# Varying an antibody Fv against ComEA

The target was competence protein ComEA from Idiomarinaceae: MLYKTLMFASLLTPMAFTAPALAEPWQPAQAQAEAAQQAKVNINHASAEQLAHALRGVGMARAQAIIELRERLGGFTEIEQLLQVKGLGIRTLENNKDKIEL

The starting binder was an antibody Fv, made of VH and VL: VH: QITLKESGPTLVKPTQTLTLTCTFSGFSLLTEGVALSWIRQPPGKALEWLALIIGENYKSNNPSLKSRLTVTKDTSKNQVVLTMTNMDPVDTATYYCARMYGSGGFDYWGQGTLVTVSS VL: DIQMTQSPSSLSTSVGDRVTITCRASQGVEGELAWYQQKPGKAPKLLIYEASSLQSGVASRFSGSGSGTDFTFTISSLQPEDVATYFCQQDLDFPWTFGQGTKLEIK

The site on the target ran from E78 through a helix bearing E80, Q81, L83 and Q84, across the V85 to G89 loop, and into a helix bearing I90, R91 and K97. VH lay mainly against the first helix, while VL covered the loop and reached target R62. Both chains met target R91. Positions were numbered sequentially along each chain, without an antibody numbering scheme.

All structures and changes in binding came from computation, and none was measured in the laboratory. Each mutant was made from, and compared with, the best design so far, called the template.

## CDR-H2 and CDR-L3

The first mutant changed G to D at position 55 of VH, where the glycine had no steady target contact. In the model, this appeared to impair binding severely, and the Fv could not be placed with confidence. The new carboxylate may have been repelled by target E78 and E80, or CDR-H2 may have needed the backbone freedom of glycine.

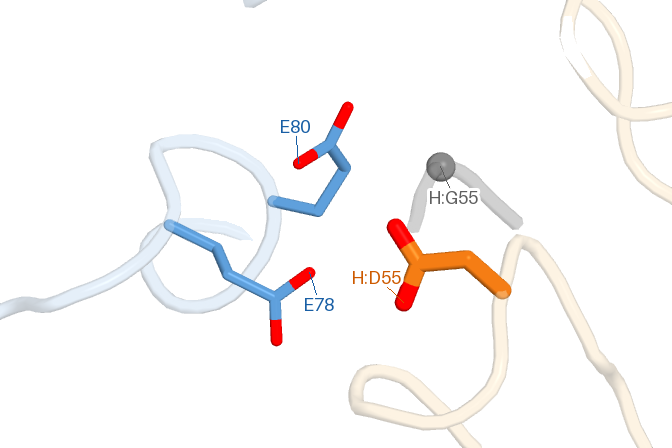
G to D at VH position 55, overlaid on the template's pose, with the old residue gray, the new one orange, and target E78 and E80 blue. Throughout, dashed lines are the polar contacts of just the one model drawn; the discussion ignores those that don't recur across predictions.

Two mutations were combined in VL, L to N at position 92 and W to F at position 96. These CDR-L3 residues had rested against target G87 and I90, respectively. The mutant was expected to bind far less avidly than the template, and no reliable complex emerged. Both mutations reduced nonpolar surface, but their effects could not be separated here.

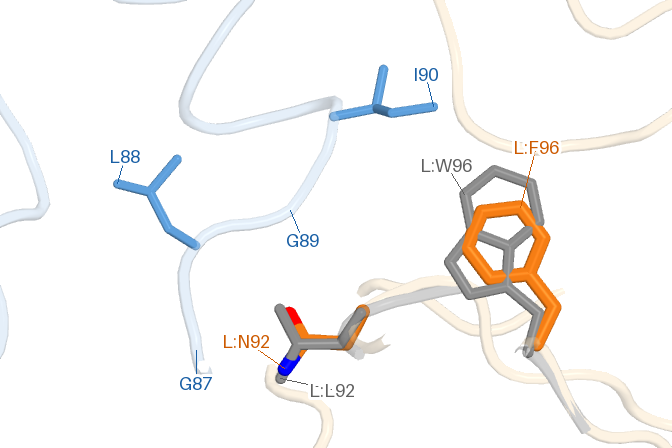
L to N at VL position 92 and W to F at VL position 96, overlaid on the template's pose beside target G87 to I90.

Next came D to S at position 93 of VL. The aspartate had lain against target K86 and hydrogen-bonded to the backbone of target G87. Predicted binding with serine worsened sharply, leaving the binding geometry uncertain. A shorter, neutral side chain was probably a poorer partner for both the backbone and the positive lysine.

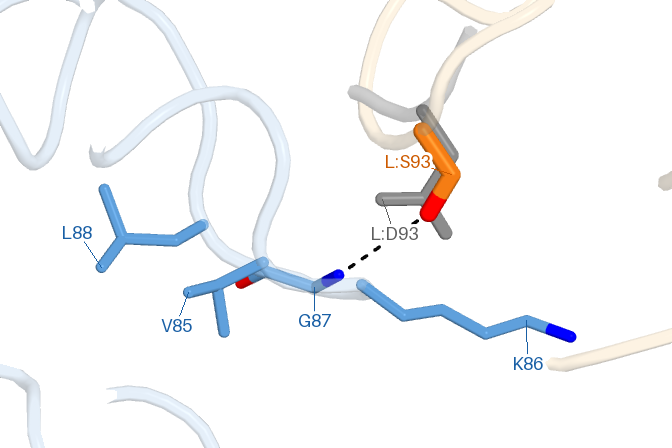
D to S at VL position 93, with target V85, K86, G87 and L88.

The mutation of L to N at position 92 of VL was then made alone, replacing the leucine that touched target G87. The computed consequence was greatly weakened binding, again without a dependable pose. This mutation was therefore damaging even with VL W96 intact, perhaps because a polar amide could not replace a nonpolar surface against the target loop. The starting design remained the template.

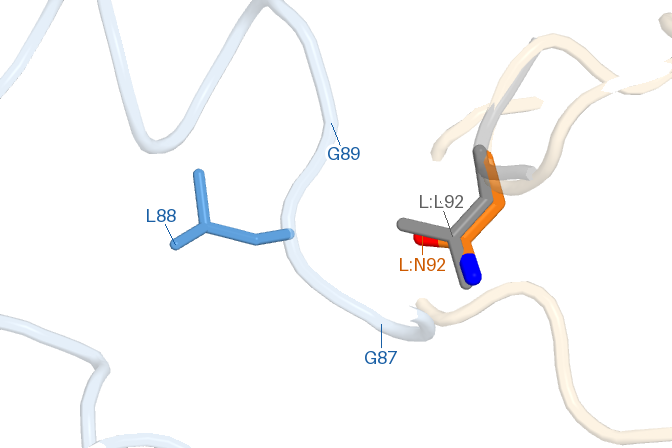
L to N at VL position 92, overlaid on the template's pose beside target G87, L88 and G89.

## Around the target helix from E80 to Q84

Another mutant changed E to K at position 56 of VH, where the glutamate had made no lasting target contact. As modeled, it appeared to enhance binding. VH K56 formed a backbone hydrogen bond with target E78, and VH Y58 gained contact with target L83. Reversing a negative charge near target E78 and E80 plausibly let CDR-H2 settle closer. This mutant became the template.

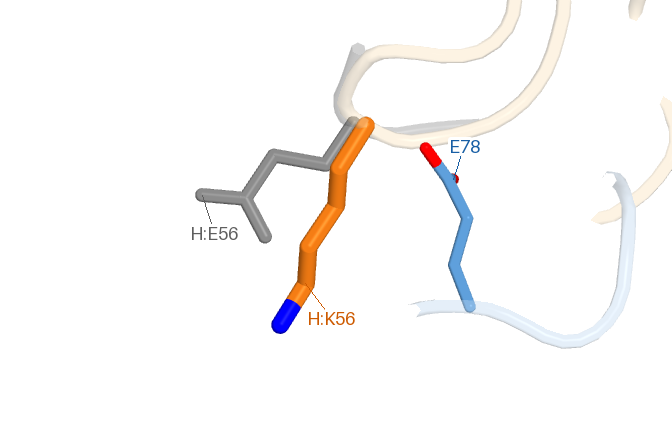
E to K at VH position 56, with target E78.

In VL, F to W at position 94 enlarged a residue that had touched target L83 and made a backbone hydrogen bond with target K86. The mutant was predicted to bind much less avidly than the template. Tryptophan still touched target L83 and hydrogen-bonded to its backbone, but the bond to K86 was gone. The larger ring may have shifted CDR-L3 along the target loop.

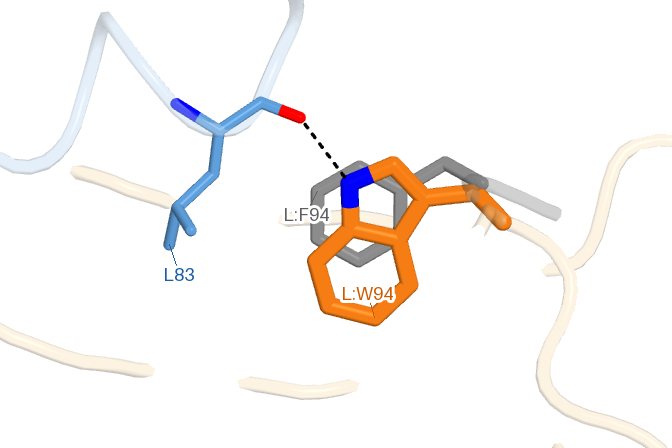
F to W at VL position 94, with target L83.

In VH, Y to L at position 58 replaced a residue that had lain across target E80, Q81, L83 and Q84, with a backbone hydrogen bond to E78. Computed binding with leucine worsened greatly. Leucine kept those contacts except the one with target Q81. Elsewhere, VH S103 lost target R91, although VH I54 gained target L83 and VH M100 gained target I90. A branched side chain probably covered the helix less well than a flat ring.

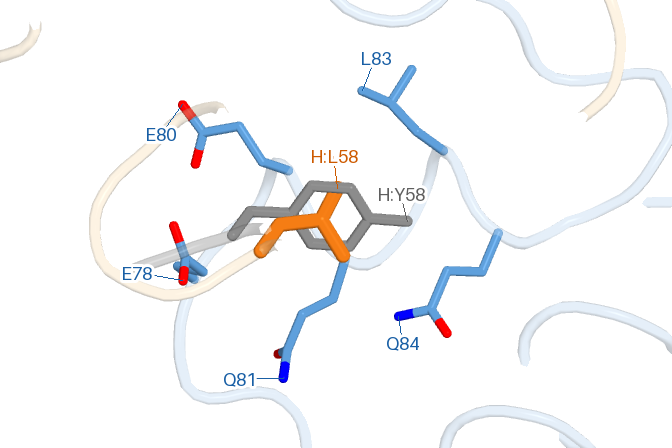
Y to L at VH position 58, with target E78, E80, Q81, L83 and Q84.

The same tyrosine was altered in a double mutant, Y to F at position 58 of VH with G to I at position 31 of VL. The glycine had no consistent target contact. The predicted consequence was strengthened binding. VH F58 retained all the contacts of tyrosine, suggesting that the hydroxyl was dispensable, and VL I31 now leaned on target R91. That added contact may have helped, but neither mutation was tested alone. Both were carried into the template.

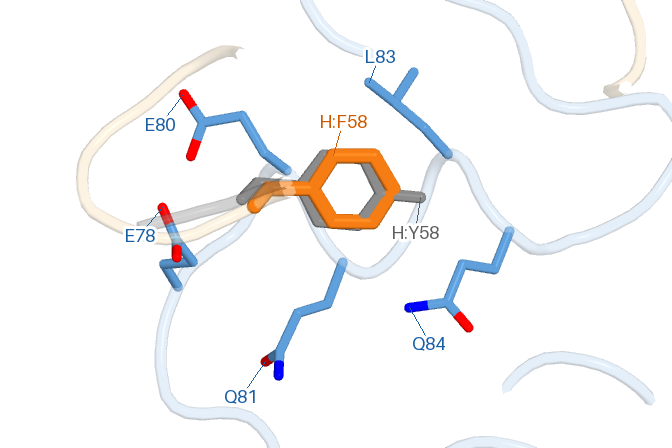
Y to F at VH position 58, with target E78, E80, Q81, L83 and Q84.

Another pair was N to K at position 57 of VH and L to V at position 92 of VL. The asparagine had made a backbone hydrogen bond with target E78, and the leucine had touched target G87. When modeled, the pair appeared to impair binding. Both contacts survived, and VL E32 gained contact with target G89 and hydrogen bonds to the backbone of target I90 and R91. VH E32, however, no longer rested on target K97. These mixed changes did not clearly explain the result.

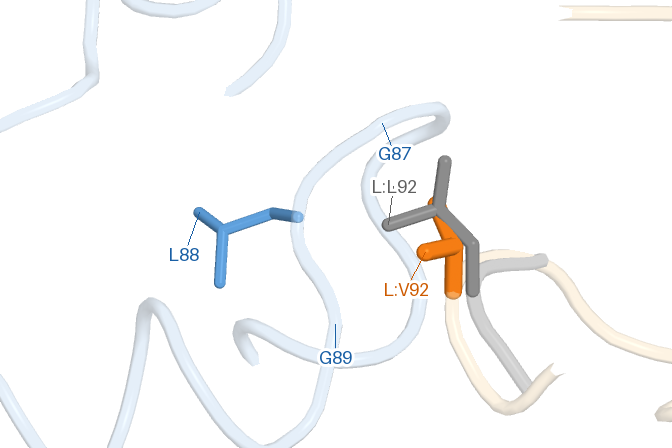
L to V at VL position 92, with target G87, L88 and G89.

Within VH, G to N at position 55 was combined with F to D at position 58. The glycine had only grazed target E78 and E80, whereas the phenylalanine had spanned the helix. This mutant was expected to bind far less avidly than the template, and it gave no trustworthy pose. An acid in place of a ring probably suited this acidic surface poorly, though losing the glycine could also have been responsible.

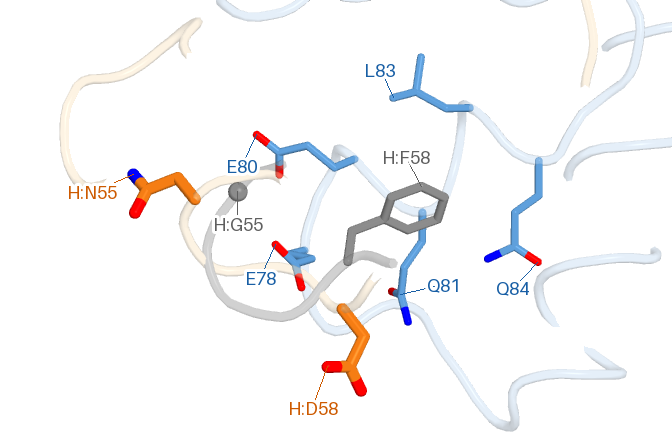
G to N at VH position 55 and F to D at VH position 58, overlaid on the template's pose beside target E78, E80, Q81, L83 and Q84.

## Target R91 and the surrounding CDRs

The mutation of S to V at position 103 of VH was paired with L to M at position 92 of VL. The serine, in CDR-H3, had touched target I90 and R91, and the leucine target G87. Predicted binding with this pair worsened markedly. VH V103 kept target R91 but traded I90 for E94, while VL M92 stayed on target G87. VL E32 again gained target G89 and hydrogen bonds to the I90 and R91 backbone, so extra contacts did not guarantee a better prediction. Either new side chain may have disturbed the fit.

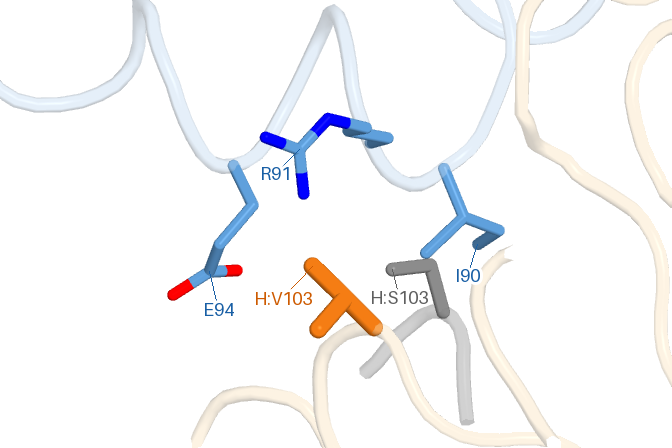
S to V at VH position 103, with target I90, R91 and E94.

In CDR-L1, E to I at position 32 of VL replaced a glutamate that lay against target R91, though in this template it lacked the salt bridge seen in the starting design. The computed consequence was weakened binding. Isoleucine still touched the arginine, which suggested that negative charge mattered here in addition to contact.

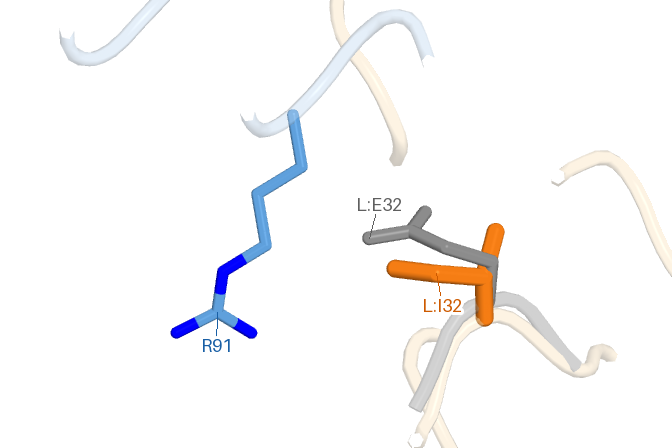
E to I at VL position 32, with target R91.

In CDR-H1, L to I at position 36 of VH altered a residue with no regular target contact. In the model, this appeared to leave binding essentially unaffected. Isoleucine did not engage the target either, so the interface probably felt little of this conservative exchange. The template kept its leucine.

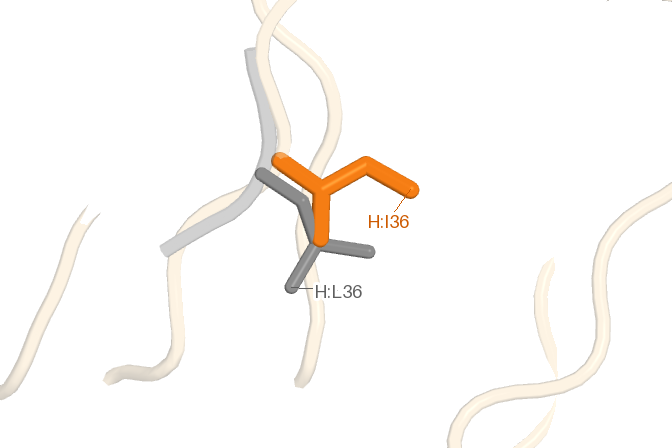
L to I at VH position 36, with no target residue near enough to be drawn.

The glutamate against target R91 was then shortened, by E to D at position 32 of VL. The mutant was predicted to bind more avidly than the template. Aspartate kept the contact and formed a salt bridge with the arginine. Having one less methylene group apparently placed the carboxylate better against the guanidinium group. This mutant became the template.

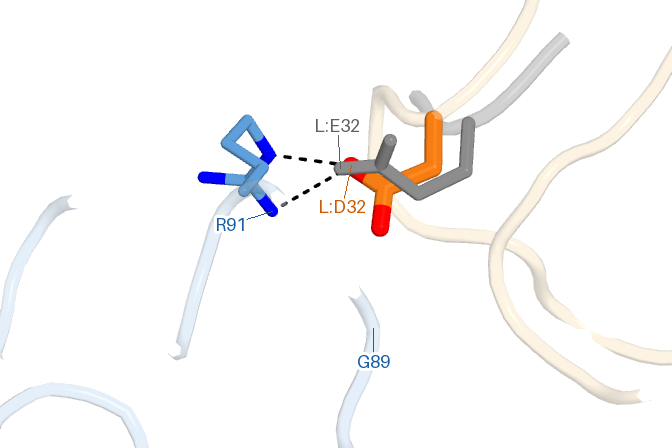
E to D at VL position 32, with target G89 and R91.

Nearby, E to Y at position 30 of VL replaced a glutamate that formed salt bridges with target R62 and R91. Modeled binding with tyrosine held at about the same level. Both bridges gave way to a hydrogen bond with target R62, which may have sufficed while VL D32 was there to pair with target R91. The mutation was not carried forward.

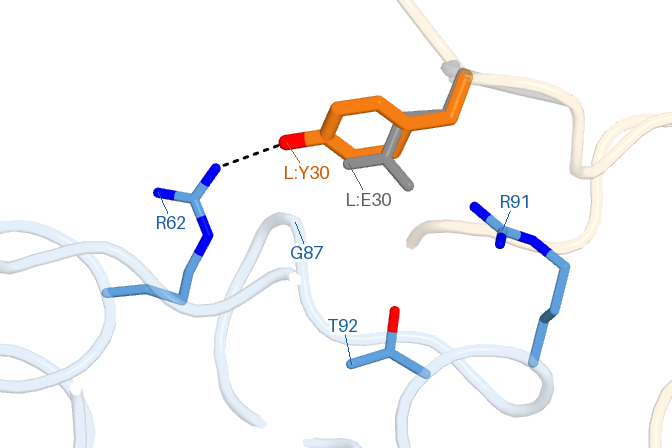
E to Y at VL position 30, with target R62, G87, R91 and T92.

The mutation of D to F at position 32 of VL put a ring where aspartate had touched target R91 and paired with its charge. The predicted consequence was greatly weakened binding. Phenylalanine touched the arginine but could form no salt bridge. Target R91 gained a bridge to VL E50, yet lost its bridge to VL E30 and its contact with VL I31. VL F94 also lost its backbone hydrogen bond with target K86. Added bulk probably compounded the loss of charge by displacing neighboring residues.

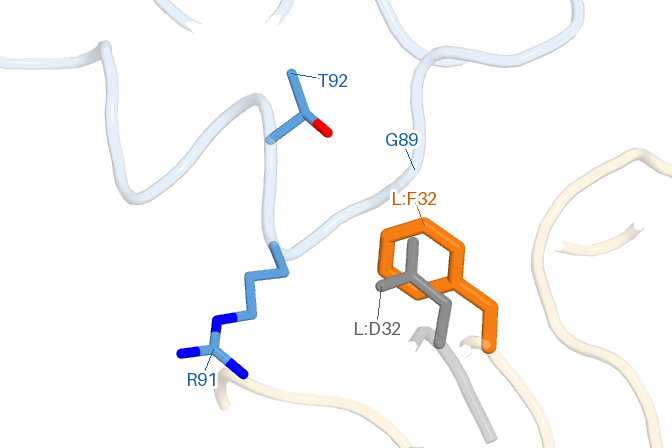
D to F at VL position 32, with target G89, R91 and T92.

## The whole interface

The best design of the series carried E to K at position 56 and Y to F at position 58 of VH, with G to I at position 31 and E to D at position 32 of VL. Its predicted binding was far better than that of the starting design, and its interface was modeled with confidence.

Its sequence was: VH: QITLKESGPTLVKPTQTLTLTCTFSGFSLLTEGVALSWIRQPPGKALEWLALIIGKNFKSNNPSLKSRLTVTKDTSKNQVVLTMTNMDPVDTATYYCARMYGSGGFDYWGQGTLVTVSS VL: DIQMTQSPSSLSTSVGDRVTITCRASQGVEIDLAWYQQKPGKAPKLLIYEASSLQSGVASRFSGSGSGTDFTFTISSLQPEDVATYFCQQDLDFPWTFGQGTKLEIK

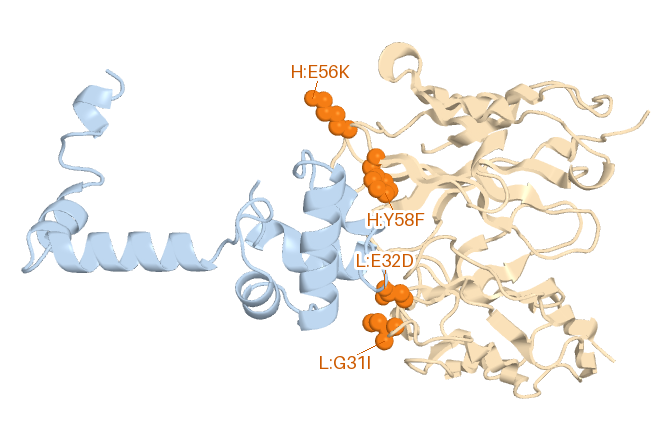
The whole final complex, with the target pale blue, the Fv pale orange, and side chains that differ from the start as orange spheres.

Against the target's acidic patch at E78 and E80, the predictions favored glycine at VH 55, lysine over glutamate at VH 56, and an aromatic ring at VH 58 to cover the helix. Along the target stretch from L83 to I90, they favored keeping VL L92, D93 and F94. VL W96 and VH S103 also carried contacts, but were changed only alongside other residues. At target R91, the preferred partner was a short acid at VL 32, with VL I31 beside it, although that isoleucine's own contribution was not isolated. VL 30 tolerated tyrosine.

The predictions argued against acids in CDR-H2, loss of the ring at VH 58, asparagine at VL 92, serine at VL 93, a larger ring at VL 94, and nonpolar side chains at VL 32.